The target is a resolvase/invertase-type recombinase catalytic domain-containing protein from Streptomycetaceae.

Target sequence (residues cited without a prefix): MNHKTSVAYGYMRVFCDVTSQQVLAMEARIHRFAQVERLQLVSIYNEFVNGDQSVFNDLVTEVKRASAEVVIVPSLRHFSRNGLLQSLMLSRLEDAAGVEVLTLKEDGADREVPQ

Starting antibody Fv (heavy chain H: and light chain L:, each numbered sequentially): VH: EVKLDETGGGLVQPGRPMKLSCVASGFDFNNYRMNWVRQSPEKGLEWVAQIFSFDGEVETYYSDSVKGRFTISRDDSKSSVYLQMNNLRAEDMGIYYCTSQTYLKTYWGQGTLVTVSA VL: DVVMTQTPLSLPVSLGDQASISCRSSQSLLHSNGNRRLHWYLQKPGQSPKLLIYKVSNRFSGVPDRFSGSGSGTDFTLKISRVEAEDLGVYFCSQHLRSSSTFGGGTKLEIK

A model of the two together, with the target as the first chain:
């Protein structure tokens, strides 16, 4: 019996002050996250040009074509630091492409038991 | 094959503590999201607590009904998850399931019965 | 917290009938990381719950195509097109967020 595995893609923006070693480390984190969540990670899309969305646009096209279920990003700032643009990019993935966006860390996570 | 084995249930008086254990086998335990879920005739299924370890950090989460009384913990060397339950109440009675959760798939143990009675 | 309300609580049917079970959430499940994790489970007597439908409408591996899920926002439905004896049990809807989970109260499907 074939086990269905959710298809995932990664997306990250490479900021101008980030070293090659830091890029590889972040990609490794995305791979580990996909492994833990039992996702089939197809590819990680890297956006190198500041303010550019050309790689993001290619990602949106590819996830629609492949009927992907998940896009993994390190944090939402990798879309944009501008709140309005960030929300629009998130909507293009979640609402228009039907993809769920997952971040490596969840804001407001409780790391200790409250008394 | 994934297997989750809960132990530690039984009869306990109100106000007393009890500790549940869950041993996981058949998969890599270290990075899985683990939960306790309880079931009673009155409330049905009720999520209790979650523990997840990723990238050297441990995250824990609790339902409001158990915050401050219950503590979830893990020991990766023993492939185990624990639920320390303090100050047990009648409403805590039920079958406690250990679960292993990924984005899509949830594995359930057989459950261990916790009875809270004077 | 999100509250999940299921109706009916009990659903007696004859074999071969269509069955429909409703689940309503207290908050919209659209447009968030957690709202696409509405799932349906079947629990048979003496067993732990088993996943049937994930992310509203996707059948889990090995689940017959007579099961279908639909809905959006706050209203979700599980349908069984032709009930078989093996479908008996208690059906739960659930929402699993990354940091929490909630379950509906359950619907007992029984043969009259």
């Amino acid at each position: 019996m074939n086990h269905k595995t959710s298809v995932a893609y990664g997306y990250m923006r490479v900021f101008c002050d980030v070293t090659s070693q830091q890029v590889l480390a972040m990609e490794a984190r995305i791979h580990r996250f996909a492994q833990v969540e039992r996702l089939q990670l197809v590819s990680i899309y890297n956006e190198f040009v500041n303010g550019d969305q050309s790689v993001f646009n290619d990602l949106v096209t590819e996830v629609k074509r492949a009927s992907a279920e998940v896009v993994i990003v390190p944090s939402l700032r990798h879309f944009s630091r501008n709140g309005l643009l960030q929300s629009l990019m998130l909507s293009r993935l979640e609402d228009a492409a039907g993809v769920e966006v997952l971040t490596l860390k969840e804001d407001g996570a409780d790391r200790e038991v409250p008394q | 094959e994934v297997k989750l084995d809960e132990t530690g249930g039984g009869l306990v008086q109100p106000g007393r503590p009890m500790k549940l254990s869950c041993v996981a086998s058949g998969f890599d335990f270290n990075n899985y999201r683990m939960n306790w879920v309880r079931q009673s005739p009155e409330k049905g299924l009720e999520w209790v607590a979650q523990i997840f370890s990723f990238d050297g950090e441990v995250e824990t989460y609790y339902s409001d009904s158990v915050k401050g009384r219950f503590t979830i913990s893990r020991d990766d060397s023993k492939s185990s998850v624990y639920l320390q339950m303090n100050n047990l109440r009648a409403e805590d009675m039920g079958i406690y399931y250990c679960t292993s959760q990924t984005y899509l798939k949830t594995y359930w143990g057989q459950g261990t019965l916790v009875t809270v009675s004077a | 917290d999100v509250v999940m309300t299921q109706t009916p609580l009990s659903l007696p049917v004859s074999l071969g009938d269509q069955a429909s079970i409703s689940c309503r959430s207290s908050q919209s499940l659209l447009h968030s990381n957690g709202n696409r994790r509405l799932h349906w489970y079947l629990q048979k007597p003496g067993q732990s719950p088993k996943l049937l439908i994930y992310k509203v409408s996707n059948r889990f591996s090995g689940v017959p195509d007579r099961f279908s899920g639909s809905g959006s926002g706050t209203d979700f439905t599980l349908k069984i097109s032709r009930v078989e004896a093996e479908d008996l049990g208690v059906y739960f809807c659930s929402q699993h967020l990354r940091s929490s989970s909630t379950f509906g109260g359950g619907t007992k499907l029984e043969i009259k």

All structures and binding outcomes here are computed estimates, not measurements.

## Variant 1

Does the H:Y103R, L:H31K variant bind less well than the starting design?

Prediction: Yes, far less well. Originally, H:Tyr103 nestles against Leu39, Val70 and Leu102 and hydrogen-bonds to Glu100, while L:His31 hydrogen-bonds to Asp95. The variant cannot be placed reliably, but arginine plausibly suits that largely nonpolar patch poorly.

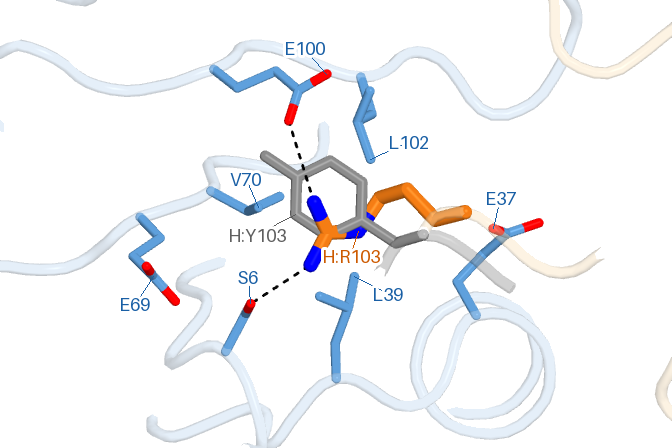
H:Y103R beside Leu39, Val70, Glu100 and Leu102, with the old side chain gray, the new one orange and target residues blue. Dashes in these pictures mark polar contacts in a single prediction; only those that persist from model to model count as bonds in the text.

## Variant 2

Would you keep or drop H:E59D with L:R98Q?

Prediction: Keep it; binding improves, making this the parent sequence. The binder shifts, and the shorter H:Asp59 gains a salt bridge to Arg111 and packing against Ala109. L:Gln98 gives up arginine's salt bridge to Glu106 but retains a hydrogen bond to the Thr103 backbone and meets Leu102. Either substitution could be responsible.

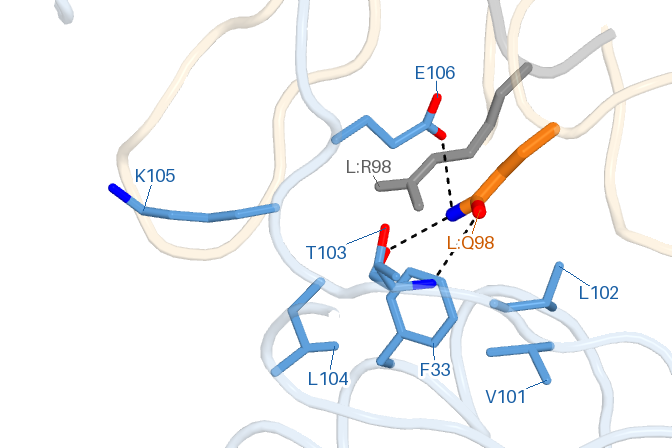
L:R98Q near Leu102, Thr103 and Glu106.

## Variant 3

Could L:H31Y with L:R37D give a tighter hold?

Prediction: No, a much looser one, with no dependable pose. L:His31 only grazes Asp95 in the parent sequence, but L:Arg37 pairs with Glu100. Aspartate would probably turn that attraction into repulsion.

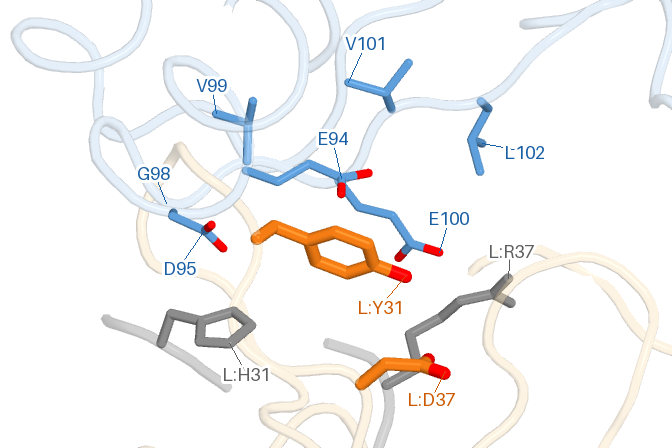
L:H31Y and L:R37D overlaid on the earlier pose, near Asp95 and Glu100.

## Variant 4

Do H:Y32S, H:K105F and L:G34N weaken binding?

Prediction: No, this variant binds far better and becomes the parent sequence. H:Phe105 rests against Asn2, where lysine made no lasting contact. H:Ser32 surrenders tyrosine's hydrogen bond to Arg38, and L:Asn34 stays clear of the target. H:Tyr103 also gains a backbone-to-backbone hydrogen bond with Glu37, so the combination may seat CDR-H3 better.

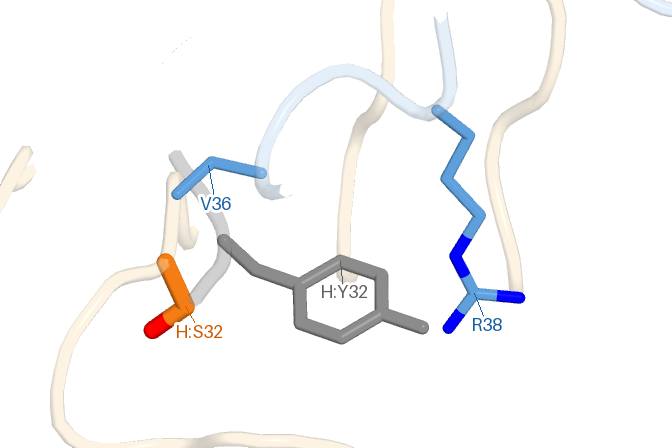
H:Y32S near Val36 and Arg38.

## Variant 5

Is the H:R33D, H:L104Q, L:S32D, L:S61K variant worth keeping?

Prediction: Drop it; binding suffers badly, and its placement is uncertain. H:Arg33 forms a salt bridge with Glu37, and L:Ser32 lies near Glu94, so both new aspartates may face like charges. The other two positions have little or no contact beforehand.

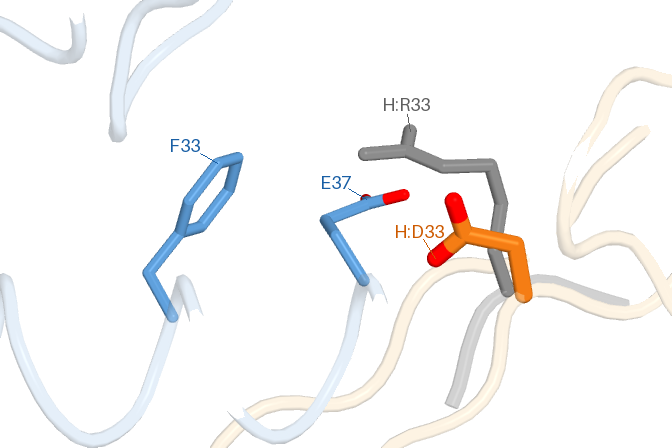
H:R33D overlaid on the earlier pose, near Phe33 and Glu37.

## Variant 6

Could H:N31M with H:L104Q tighten the grip?

Prediction: No, it loosens. H:Met31 adds Arg32 to the existing Val36 contact, and H:Gln104 hydrogen-bonds to Ser6 and the Lys4 backbone, which leucine only brushed. However, the backbone-to-backbone bond between H:Tyr103 and Glu37 disappears, perhaps outweighing those gains.

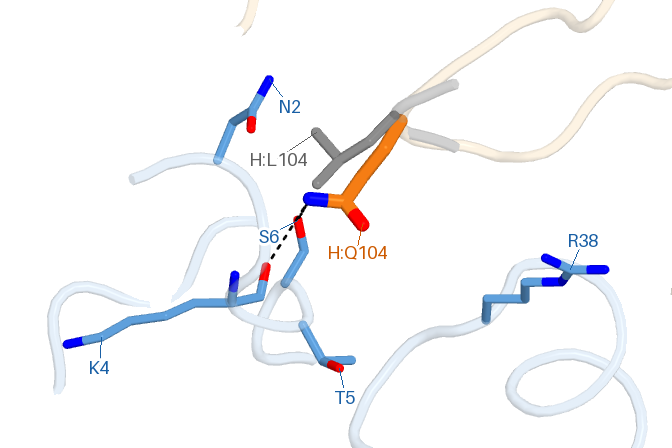
H:L104Q near Lys4 and Ser6.

## Variant 7

Does the H:F52I, L:H31Y, L:R37G variant bind less well than the parent sequence?

Prediction: Yes, far less well, without a credible pose. The substitutions remove an aromatic ring lying against Phe33, enlarge a marginal residue near Glu94, and delete the salt bridge to Glu100. Any of these could contribute.

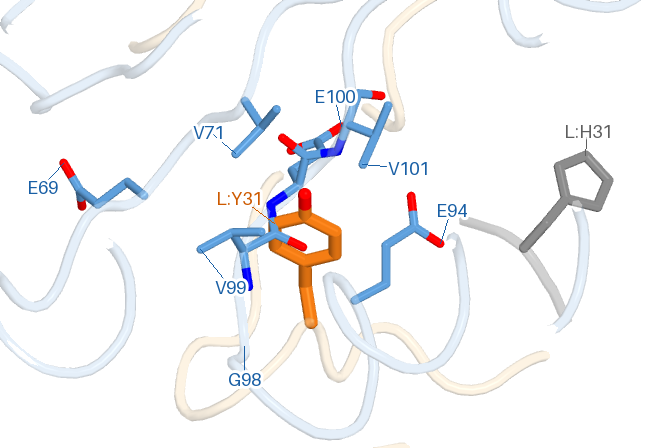
L:H31Y overlaid on the earlier pose, near Glu94 and Glu100.

## Variant 8

Would you keep or drop L:F60E with L:S99G?

Prediction: Drop it; binding suffers. L:Ser99 sits against Glu106 and L:Phe60 skims Asn2, whereas neither replacement stays in touch with the target. Even these small peripheral contacts may matter.

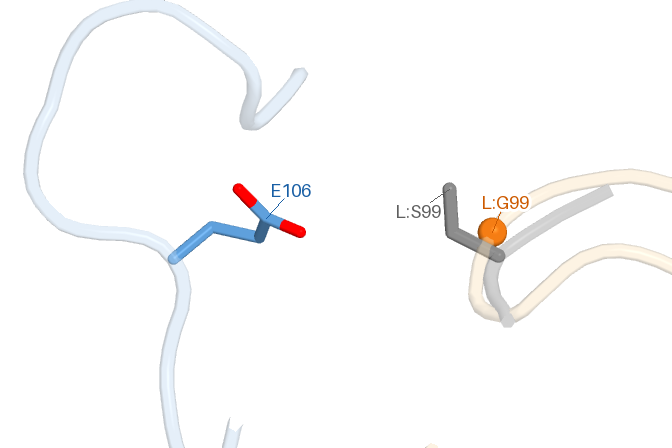
L:S99G near Glu106.

## Variant 9

Could H:Q101R, L:L30V, L:F60L and L:H96R strengthen the hold?

Prediction: Yes, it tightens, and this becomes the parent sequence. The new residues do little directly: L:Leu60 grazes Lys4, L:Arg96 grazes Glu100, and the other two make no lasting contact. H:Leu104 and H:Phe105 now press against Lys4, suggesting an indirect benefit.

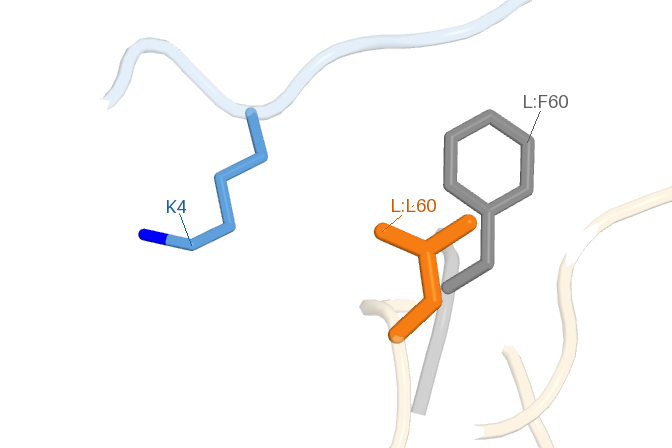
L:F60L near Lys4, with the old binder overlaid on the new pose.

## Variant 10

Do H:D55E, H:T102V and H:Y107F weaken binding?

Prediction: Yes, this variant binds less well. H:Asp55 forms salt bridges with both Arg29 and Arg32, but the longer glutamate keeps only the first. H:Val102 preserves threonine's packing, and H:Phe107 reaches Arg38. H:Tyr103 loses its backbone-to-backbone bond with Glu37, another possible cost.

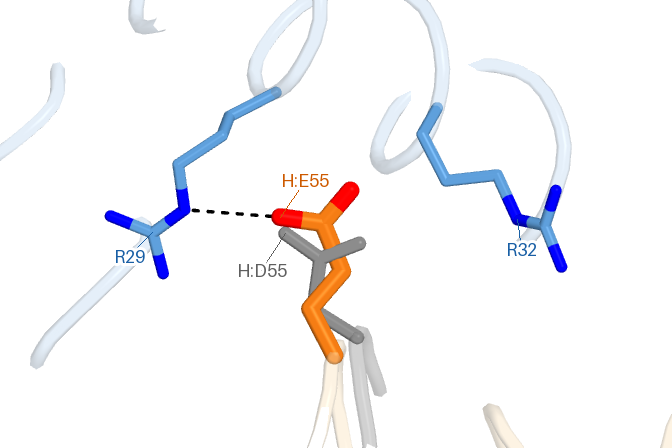
H:D55E near Arg29 and Arg32.

## Variant 11

Should the H:S32Y, H:D59E, L:Q98W variant be kept?

Prediction: Drop it; binding falls sharply, and no trustworthy pose emerges. Two substitutions restore starting residues, near Val36 and Ala109. The third puts bulky tryptophan where glutamine bonds to the Thr103 backbone, possibly crowding that site.

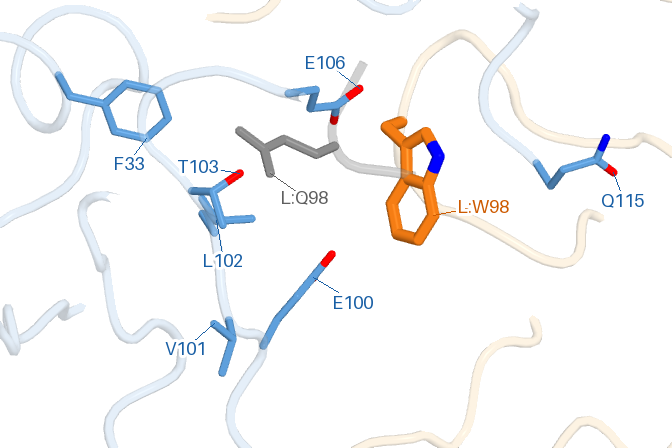
L:Q98W overlaid on the earlier pose, near Leu102, Thr103 and Glu106.

## Variant 12

Could L:R37K, L:K55A, L:L97N and L:Q98T give a tighter hold?

Prediction: No, a looser one. L:Lys37 keeps its charge but loses arginine's salt bridges to Glu94 and Glu100, perhaps for want of its reach and forked tip. L:Ala55 forfeits the Glu69 salt bridge, L:Asn97 leaves Gln115, and the shorter L:Thr98 misses the Thr103 backbone.

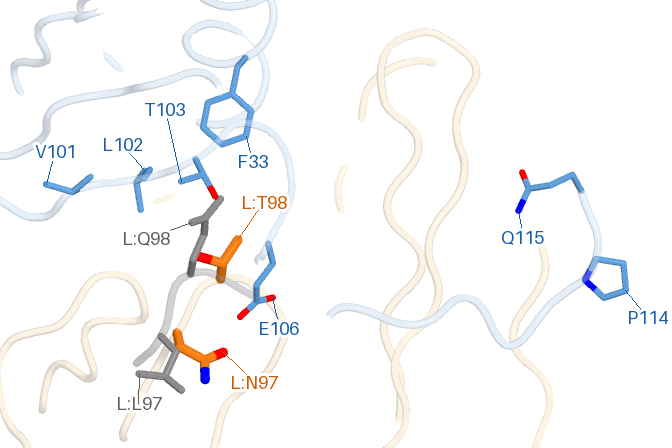
L:Q98T and L:L97N near Thr103, Glu106 and Gln115.

## Variant 13

Does the H:Y103F, H:F105G, H:T106Y variant bind less well?

Prediction: Yes, far less well. H:Phe103 preserves tyrosine's packing and backbone bonds but lacks the hydroxyl that bonds to Glu100. H:Gly105 abandons Asn2 and Lys4, and H:Tyr106 adds no contact. The missing hydroxyl and missing ring are both plausible causes.

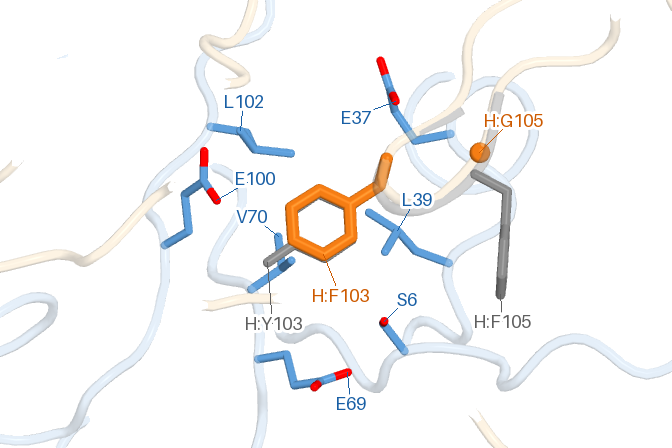
H:Y103F and H:F105G, shown with Leu39, Val70, Glu100 and Leu102.

## Variant 14

Would you keep or drop H:N31G, H:V58T, H:D59E and L:Q98W together?

Prediction: Drop them; binding suffers greatly. L:Trp98 reaches Phe33 and Glu37 and hydrogen-bonds to Glu106, but loses the Thr103 bond. H:Glu59 leaves Ala109, while H:Gly31 and H:Thr58 offer little. The binder shifts and the salt bridge between H:Asp55 and Arg32 breaks, so tryptophan's extra contacts may come at the expense of overall fit.

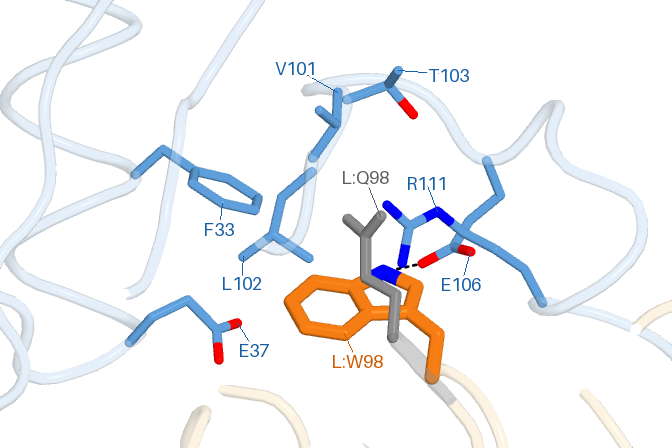
L:Q98W near Phe33, Glu37, Thr103 and Glu106.

## Variant 15

Could H:R33M, H:D59V, H:T102I and L:R37K tighten the grip?

Prediction: No, it loosens greatly, leaving the pose unresolved. Methionine cannot replace the salt bridge to Glu37, and lysine may again serve Glu94 and Glu100 poorly. The other substitutions put branched, nonpolar side chains at positions that contact Ala109 and Arg38, with unknown effect.

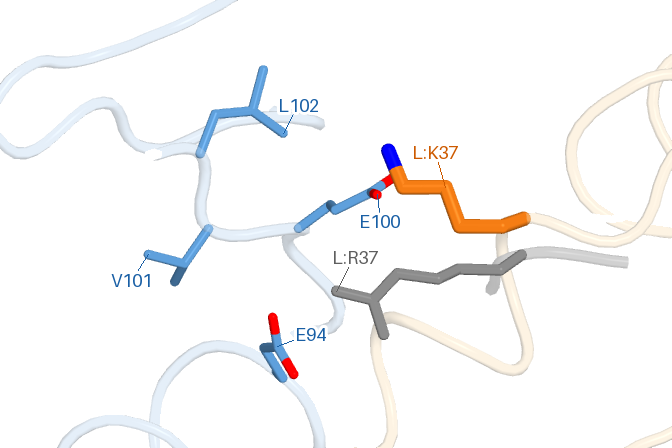
L:R37K overlaid on the earlier pose, near Glu94 and Glu100.

## The resulting design

Variant 9 is the overall best, carrying the substitutions from variants 2, 4 and 9. It has a confidently modelled interface and is predicted to bind far better than the starting design.

Final sequence: VH: EVKLDETGGGLVQPGRPMKLSCVASGFDFNNSRMNWVRQSPEKGLEWVAQIFSFDGEVDTYYSDSVKGRFTISRDDSKSSVYLQMNNLRAEDMGIYYCTSRTYLFTYWGQGTLVTVSA VL: DVVMTQTPLSLPVSLGDQASISCRSSQSLVHSNNNRRLHWYLQKPGQSPKLLIYKVSNRLSGVPDRFSGSGSGTDFTLKISRVEAEDLGVYFCSQRLQSSSTFGGGTKLEIK

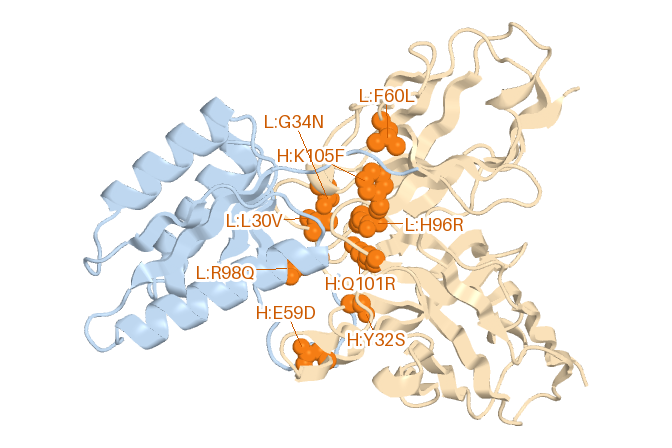
The whole final complex, with the target pale blue, the binder pale orange and side chains that differ from the start as orange spheres.

## What does this target want?

The predictions favor tyrosine at H:103, with its ring against Leu39, Val70 and Leu102, its hydroxyl at Glu100 and its backbone bonded to Glu37. Nonpolar side chains add packing: H:Phe52 and H:Phe54 around Phe33, and H:Leu104 and H:Phe105 at Lys4.

They also favor complementary charges: H:Arg33 for Glu37, L:Arg37 for Glu94 and Glu100, L:Lys55 for Glu69, and the short H:Asp55 for Arg29 and Arg32. L:Gln98 supplies a hydrogen bond to the Thr103 backbone, and H:Asp59 fits against Ala109.

The models argue against acids facing the target's glutamates, lysine at L:37, tryptophan at L:98, and stripping side chains from the interface edge. Because every variant combines substitutions, these individual preferences remain inferences.